# Design review: a minibinder against a bacterial plasmid stabilization protein

The target is a bacterial plasmid stabilization protein, or possibly one domain of it. The binding site is a mostly helical surface with a little strand at its edge, and it mixes aromatic and aliphatic side chains with charged ones, many of them acidic.

Target sequence: MQLEILESARDDLSTGFEFYARKEPWLGPYFLETVFSAIESLKLHAGAHRKVYGYHRALTDRFPYAIYYSYEPPRVRIRAVVDCRRDPSWISAHLRG

Starting binder, 71 residues: NMTIEEKAEALAAEMRSERGGEVIAALAREFGLSDLHRQFVEQLARSDRPNDRRLLYMFAKFMVQLLEARQ

Predicted complex (target, then binder):
């Protein structure tokens, strides 16, 4: 698997880290570890997730976050990492932009 | 005595240096980070984007806190 975390997804990770760290400092690292655990699972499951807004969507276990990615074997590109509870129009616009 | 913040800035600078790959690899071994985590931190370290540099600093700060807790 060739993994690329796009700039937009890196910005998402920074935003999520800061959001949770502001609540409890240890939640920042915990959020990040949860996301990387889900990304690690793509070694086995890339391409198997349903597409939403033109991207495969993988859900994380412990946080209400989704990972949106494209898969062109052997390459996985992480496009966005966002709160699932956000308004659908916000999510679709975020994935375009 | 350096503050946690000053130590984090120093560590982040070291990660960005020519030796950065060695520093990041050593931290990854010390704390059991996956190869994906190591590659991500290296990506941040090579980036000039302000948001990437800020995330690198936050990661460095967390590493300093873990290292301090072991002493």
């Amino acid at each position: 698997m060739q993994l690329e975390i796009l700039e937009s997804a890196r910005d998402d990770l920074s935003t999520g880290f800061e959001f949770y760290a502001r609540k409890e400092p240890w939640l920042g690292p915990y959020f990040l570890e949860t996301v990387f655990s889900a990304i690690e699972s793509l070694k086995l499951h890339a391409g198997a997730h349903r597409k939403v807004y033109g991207y495969h969507r993988a859900l994380t276990d412990r946080f209400p976050y989704a990972i949106y990615y494209s898969y062109e074997p052997p390459r996985v590109r992480i496009r966005a990492v966002v709160d699932c509870r956000r308004d659908p129009s916000w999510i679709s616009a975020h994935l375009r932009g | 005595n350096m503050t946690i913040e000053e130590k984090a800035e120093a560590l982040a600078a070291e990660m960005r240096s020519e030796r950065g790959g060695e520093v990041i690899a050593a931290l990854a071994r010390e704390f059991g980070l996956s190869d994906l985590h190591r590659q991500f931190v290296e990506q941040l370290a090579r980036s000039d984007r302000p948001n990437d540099r800020r995330l690198l600093y936050m990661f460095a700060k967390f590493m300093v806190q873990l290292l301090e807790a072991r002493q």

Every structure and outcome here reflects a computational model's view of the interface, and none is a laboratory measurement. The binder meets the target mainly through its third and fourth helices. Each variant is made from and compared with the reference, meaning the best design so far, which at first is the starting binder.

## 1. Leu36→Met

The binder bearing Leu36→Met is predicted to engage the target about as tightly as the reference does. In helix 3, Leu36 rests against the target's Met1, Leu3, Ile39, Glu40 and Lys43. Methionine keeps all of these but Lys43, which suggests that a flexible hydrophobic side chain of similar size can do the same job. Leucine stays.

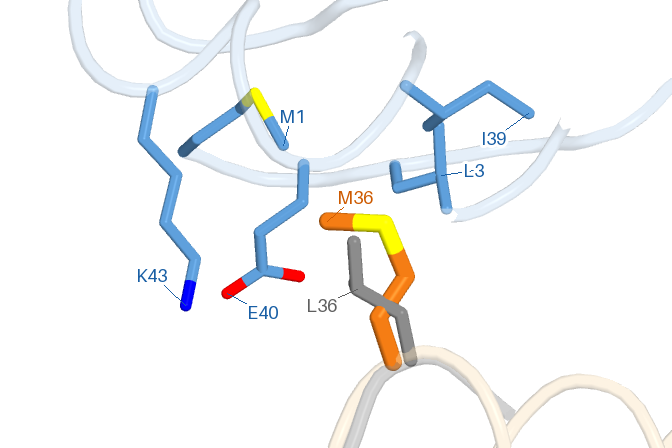
Leu36→Met, with the old side chain in gray, the new one in orange, and target residues Met1, Leu3, Ile39, Glu40 and Lys43 in blue. Here and below, any dashes link polar atoms that lie close in one sampled model; a bond that most other predictions lack is treated as absent in the text.

## 2. Arg49→Asp

The Arg49→Asp mutation spares predicted affinity. From the loop between helices 3 and 4, Arg49 forms salt bridges with target Glu7 and Asp11, but also lies near the target's positive Arg10. Aspartate makes no lasting contact, and the binder shifts. Its Ser34 gains hydrogen bonds to target Glu33, while its Leu36 leaves target Met1, Leu3 and Lys43 for Phe36. These gains may offset the losses, and the reference is unchanged.

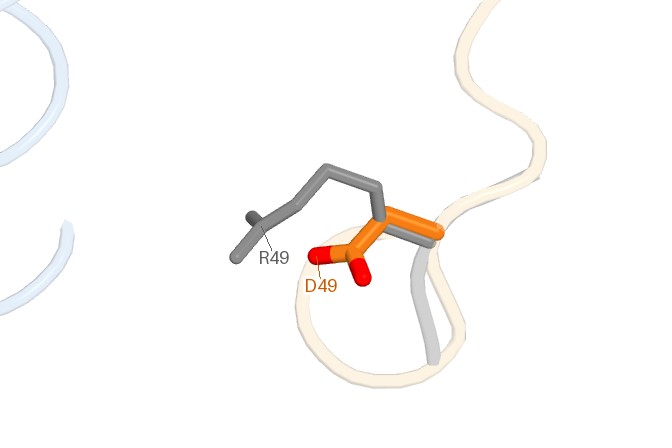
Arg49→Asp, with the old binder overlaid on the new pose and no target residue near enough to draw.

## 3. Phe62→Val

Phe62→Val greatly helps predicted binding. In helix 4, Phe62 touches only Pro29 of the target, whereas valine fits against Phe17, Pro25 and Pro29. Elsewhere, binder Ser34 gains hydrogen bonds to target Glu33, and binder Leu36 trades target Met1, Ile39 and Lys43 for Phe36.

The smaller side chain plausibly lets helix 4 settle more snugly. Similar changes at Ser34 and Leu36 bring no net benefit in variant 2, so the fit around valine is the likelier cause. This variant becomes the reference.

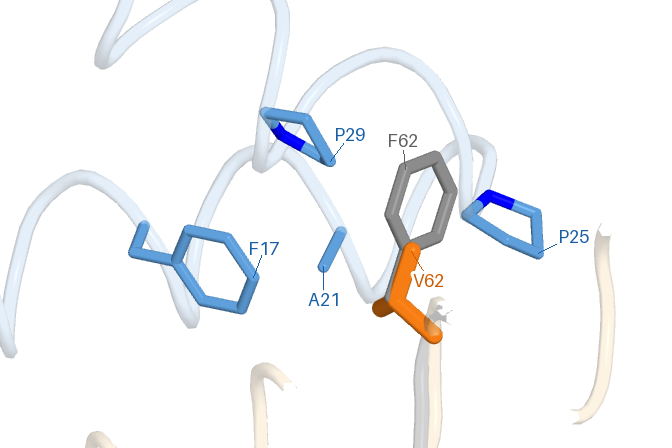
Phe62→Val beside target Phe17, Ala21, Pro25 and Pro29, with the old binder overlaid on the new pose.

## 4. Phe40→Ile

The binder bearing Phe40→Ile is predicted to engage the target far less tightly than the reference does. Phe40 extends from helix 3 to the target's Ile5, Arg10, Leu13 and Phe36, and isoleucine reaches only Ile5 and Phe36. A hydrogen bond from binder Ser34 to target Glu33 also goes, as does the packing of binder His37 and Phe59 against target Pro29 and Phe17, respectively. A short, branched side chain apparently cannot fill the ring's space, even though it is hydrophobic. Phe40 is kept.

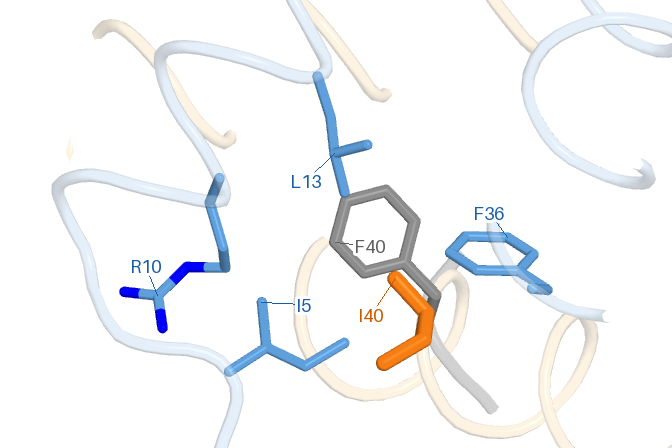
Phe40→Ile among target Ile5, Arg10, Leu13 and Phe36.

## 5. Leu36→Ile

The Leu36→Ile mutation leaves computed affinity about where it is. Leu36 now lies against target Phe36 and Glu40. Isoleucine keeps both and adds target Leu3, while binder Met63 picks up target Pro29. The added contacts bring no clear benefit, suggesting that the exact shape of this hydrophobic side chain matters little. The reference keeps leucine.

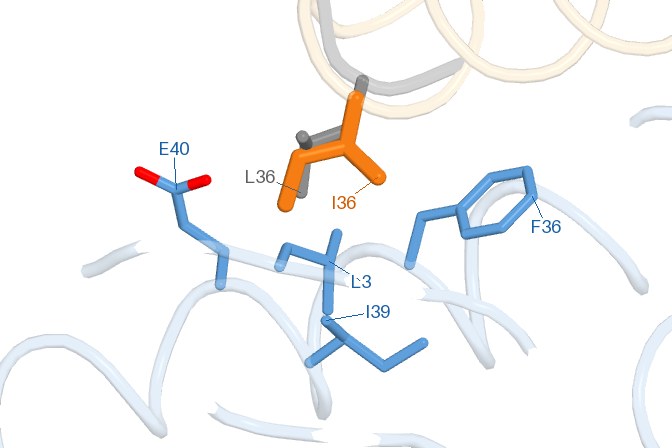
Leu36→Ile with target Leu3, Phe36, Ile39 and Glu40.

## 6. Arg49→Met

Arg49→Met neither helps nor hurts modelled binding. Methionine still leans on target Glu7 but cannot form arginine's salt bridges to Glu7 and Asp11. It also removes a positive charge from beside target Arg10. The salt bridges seem to be worth little on balance, perhaps because water and that nearby repulsion offset them. Arg49 remains.

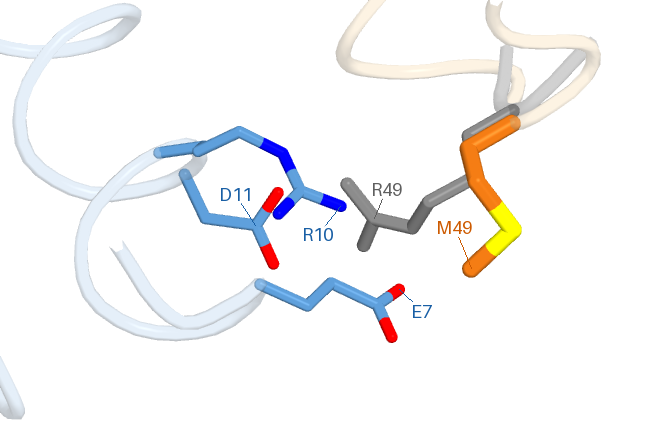
Arg49→Met near target Glu7, Arg10 and Asp11.

## 7. Arg49→Asp

The binder bearing Arg49→Asp, now alongside Val62, is predicted to engage the target far less tightly than the reference does. The salt bridges disappear and the new carboxylate sits close to target Glu7. Binder Asn51 also stops packing against target Asp11, and binder Asp52 is no longer near that residue.

Because methionine gives up the same salt bridges harmlessly, repulsion from Glu7 is the more likely problem. In variant 2, the binder shifts and aspartate avoids this encounter. The mutation is set aside.

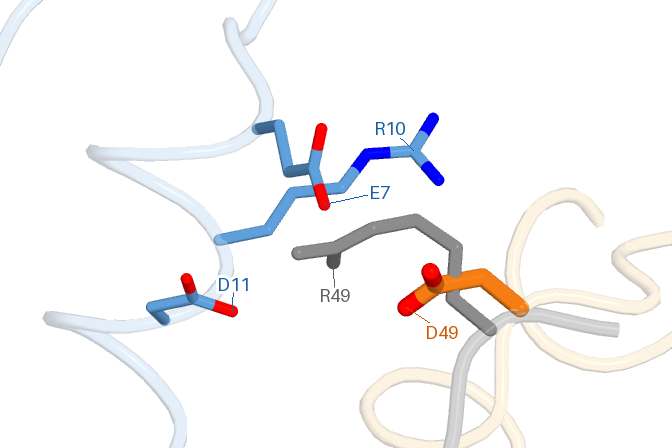
Arg49→Asp near target Glu7, Arg10 and Asp11.

## 8. Leu66→Pro

The Leu66→Pro mutation severely compromises predicted affinity. Late in helix 4, Leu66 lies against target Trp26, while proline holds no stable contact. Binder Gln65 also loses target Pro25, although binder Leu36 gains target Ile39. Proline lacks the backbone NH needed for helical hydrogen bonding, so it may distort the helix as well as remove hydrophobic packing. This variant cannot separate the two effects. Leu66 is retained.

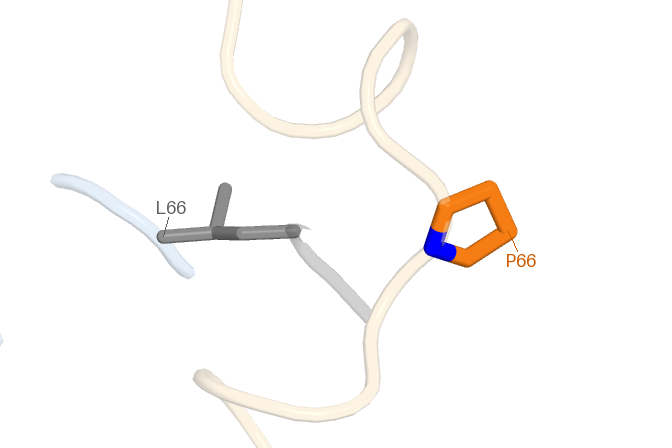
Leu66→Pro, with the old binder overlaid on the new pose and no target residue close enough to show.

## 9. Leu55→Thr

Leu55→Thr helps predicted binding. In helix 4, Leu55 contacts the target's Ser14 and Phe17. Threonine keeps Ser14, gives up Phe17 and forms a hydrogen bond to target Glu18. Binder Phe40 also extends its packing to target Ser14 and Leu32. In exchange, binder Asn51 loses its contacts with target Asp11, and binder Asp52 loses its salt bridge to target Arg10.

A small hydroxyl-bearing side chain may suit this polar spot while letting Phe40 seat more fully. The variant, carrying Thr55 and Val62, becomes the reference.

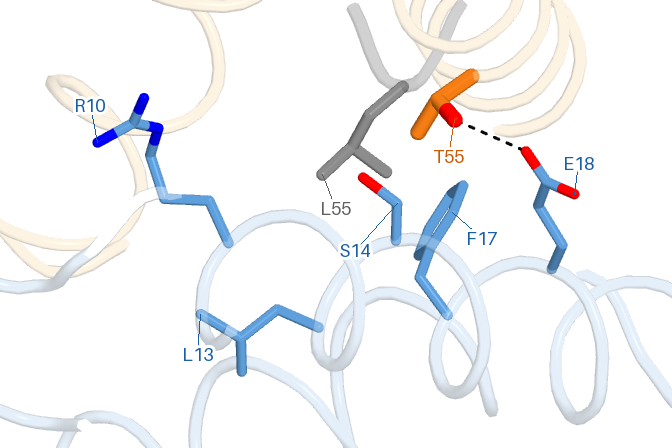
Leu55→Thr with target Arg10, Leu13, Ser14, Phe17 and Glu18.

## 10. Arg49→Asp

With Thr55 in place, the binder bearing Arg49→Asp is expected to engage the target about as tightly as the reference does. The salt bridges to target Glu7 and Asp11 are lost, and binder Thr55 gains contact with target Phe17. Unlike in variant 7, aspartate does not settle near Glu7, which supports the idea that it is costly only when held beside that acid. The reference keeps arginine.

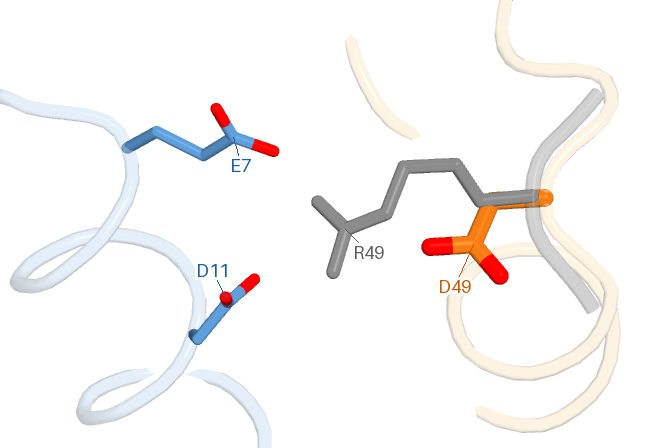
Arg49→Asp with target Glu7 and Asp11.

## 11. Met58→Asp

The Met58→Asp mutation spares modelled affinity. Met58, in helix 4, lies along target Glu18. Aspartate puts a like charge near that glutamate, and binder Arg54 loses its salt bridge to it. Both changes look unfavorable, so the contacts do not explain the tolerance. Met58 stays.

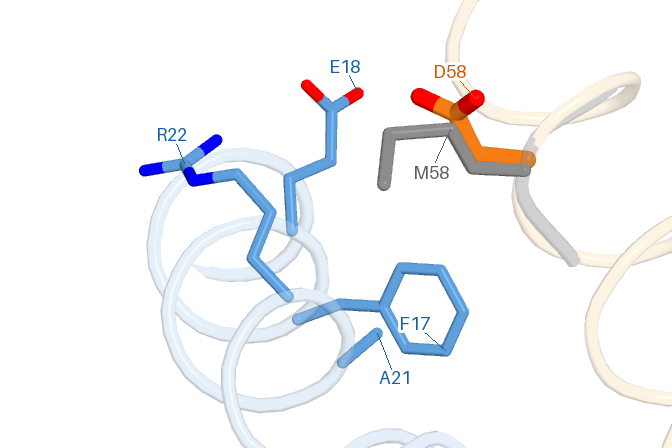
Met58→Asp beside target Phe17, Glu18, Ala21 and Arg22.

## 12. Leu33→Met

Leu33→Met makes no clear difference to predicted binding. This residue sits in the loop before helix 3, where leucine and methionine alike only graze target Glu33. A conservative swap at the margin probably gives the interface little to respond to, and it is not carried forward.

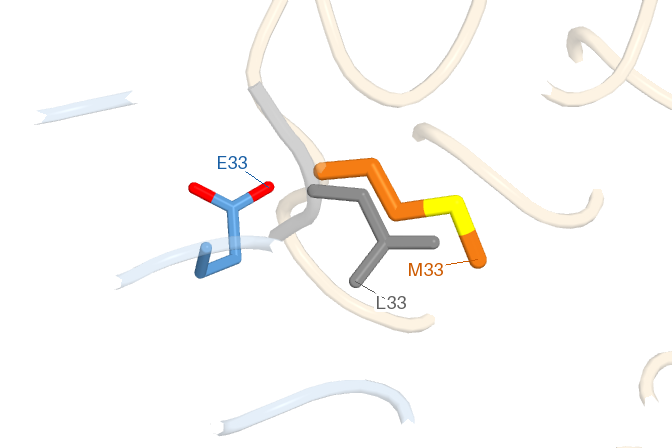
Leu33→Met next to target Glu33.

## 13. Arg49→Glu

The binder bearing Arg49→Glu is predicted to hold the target about as tightly as the reference does. Glutamate forfeits the salt bridges to target Glu7 and Asp11 and finds no regular partner. As in variant 10, an acid seems acceptable here while it stays clear of the target. The reference is unchanged.

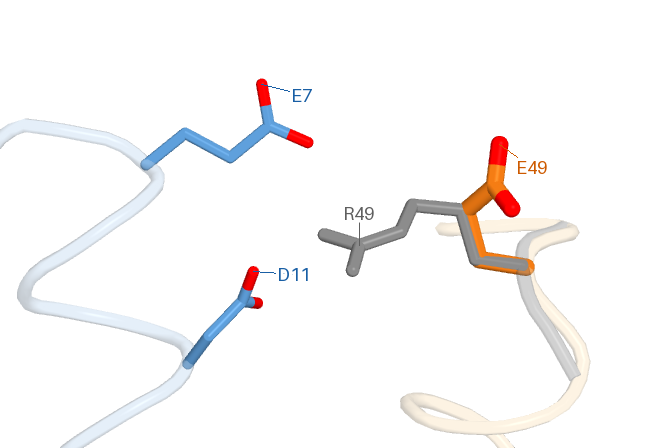
Arg49→Glu with target Glu7 and Asp11.

## 14. Arg54→Lys

The Arg54→Lys mutation roughly preserves computed affinity. From helix 4, Arg54 forms a salt bridge with target Glu18, which lysine scarcely reaches despite having the same charge. That pairing appears to contribute little, in keeping with its harmless loss in variant 11. Arg54 is kept.

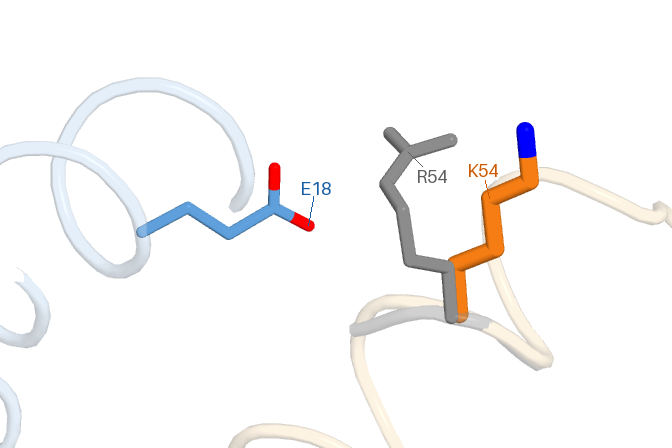
Arg54→Lys near target Glu18.

## 15. Arg49→Lys

Arg49→Lys neither helps nor hurts predicted binding. Lysine reproduces arginine's salt bridges to target Glu7 and Asp11. Since acids that make no such bridges fare similarly against this reference, the result probably reflects a tolerant position more than a need for positive charge. Arginine stays.

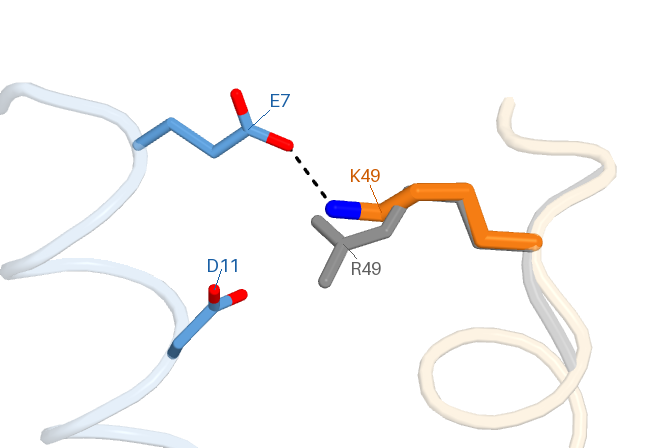
Arg49→Lys beside target Glu7 and Asp11.

## 16. Met58→Lys

The binder bearing Met58→Lys engages the target about as tightly as the reference does in the prediction. Like methionine, lysine lies against target Glu18, and no salt bridge forms despite their opposite charges. Binder Val62 regains contact with target Phe17. With neutral, acidic and basic residues performing alike, position 58 seems largely indifferent to charge. Methionine remains.

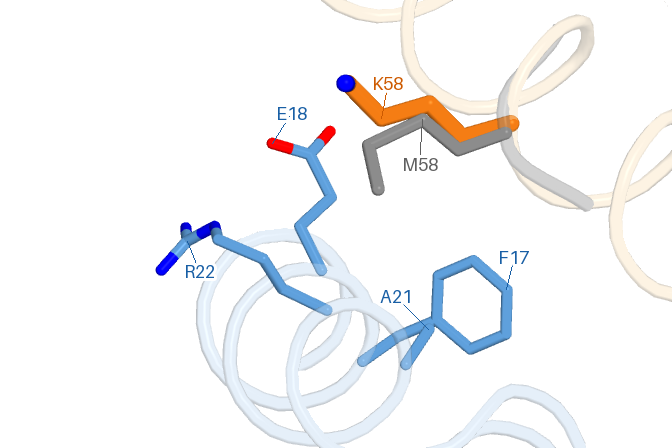
Met58→Lys beside target Phe17, Glu18, Ala21 and Arg22.

## 17. Phe59→Ile

The Phe59→Ile mutation spares predicted affinity. Both side chains reach from helix 4 to target Phe17, and with isoleucine present, binder Val62 touches that ring too. In contrast to position 40, an aliphatic residue preserves the packing here, so aromaticity appears unnecessary. The reference keeps Phe59.

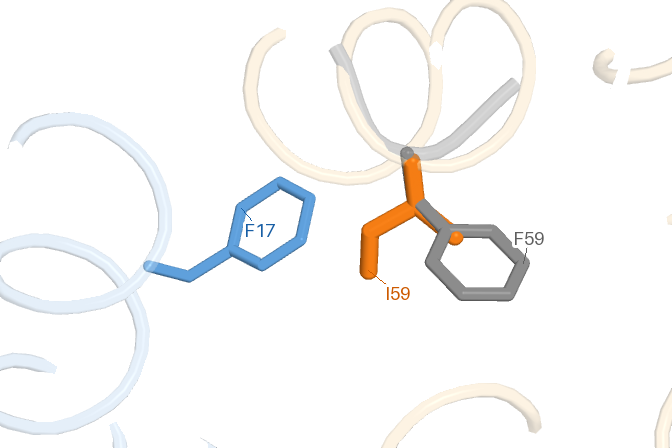
Phe59→Ile against target Phe17.

## 18. Phe40→Ser

Phe40→Ser badly hurts predicted binding. In this reference, Phe40 nestles among the target's Arg10, Leu13, Ser14, Leu32 and Phe36, and serine retains only Phe36. Binder Thr55 switches its hydrogen bond from target Glu18 to Ser14, binder Asp52 recovers its salt bridge to target Arg10, and binder Val62 touches target Phe17.

These adjustments do not make up the loss. Together with the isoleucine result, this suggests that the pocket needs the bulk and reach of the ring. Phe40 stays.

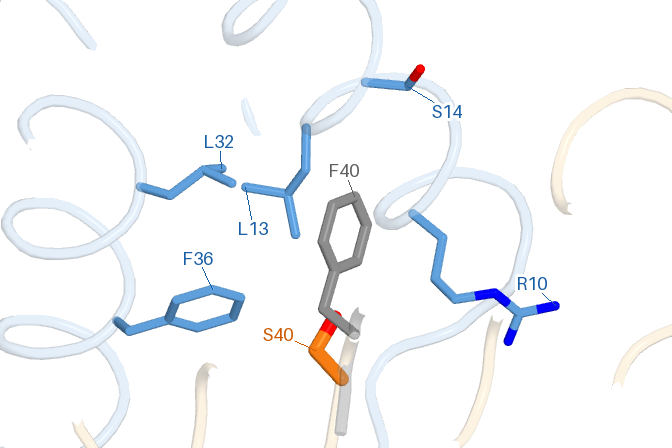
Phe40→Ser among target Arg10, Leu13, Ser14, Leu32 and Phe36.

## 19. Arg54→His

The binder bearing Arg54→His is expected to engage the target about as tightly as the reference does. Histidine, shorter and mostly uncharged at neutral pH, only brushes target Glu18 where arginine forms a salt bridge. As with lysine, the bridge looks dispensable. The mutation is not adopted.

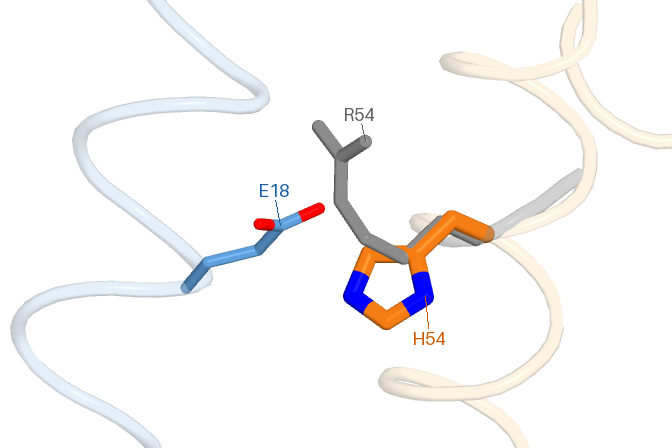
Arg54→His near target Glu18.

## The best design and what the target favors

The best design is variant 9, which combines Phe62→Val with Leu55→Thr. It ranks far above the starting binder in predicted binding, and its interface is modelled with confidence.

Final sequence: NMTIEEKAEALAAEMRSERGGEVIAALAREFGLSDLHRQFVEQLARSDRPNDRRTLYMFAKVMVQLLEARQ

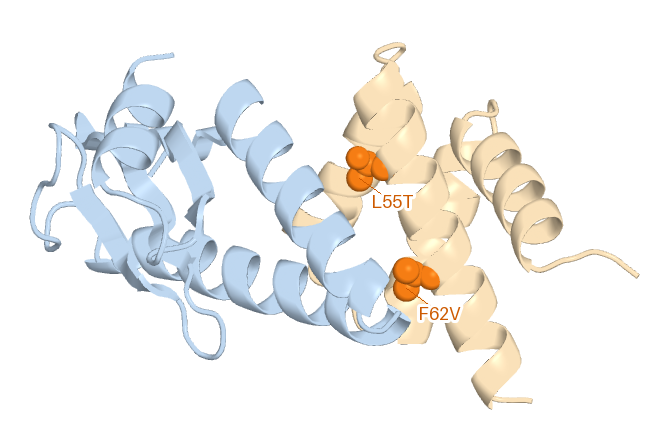
The final complex, with the target in pale blue, the binder in pale orange, and the side chains from Leu55→Thr and Phe62→Val as orange spheres.

The predictions favor a large aromatic anchor at binder position 40, where phenylalanine fills the space around target Leu13, Leu32 and Phe36. Along helix 4, they favor compact side chains at two places: valine at 62, against target Pro25 and Pro29, and threonine at 55, between target Ser14 and Glu18. They also favor leucine over proline at 66, opposite target Trp26. Binder Ser34 and His37 hydrogen bond to target Glu33, and His37 packs broadly nearby, but no variant tests either directly.

Other binder positions allow more freedom. Positions 33, 36 and 59 accept the hydrophobic replacements tried, position 58 accepts either charge, and the salt bridges from 49 or from 54 can be lost with little predicted cost.

The predictions argue against shrinking the anchor at 40, putting proline into helix 4 at 66, and placing an acid at 49 when the pose holds it beside target Glu7. That last effect varies with the rest of the binder, so a charge tolerated in one design deserves another check whenever the packing changes.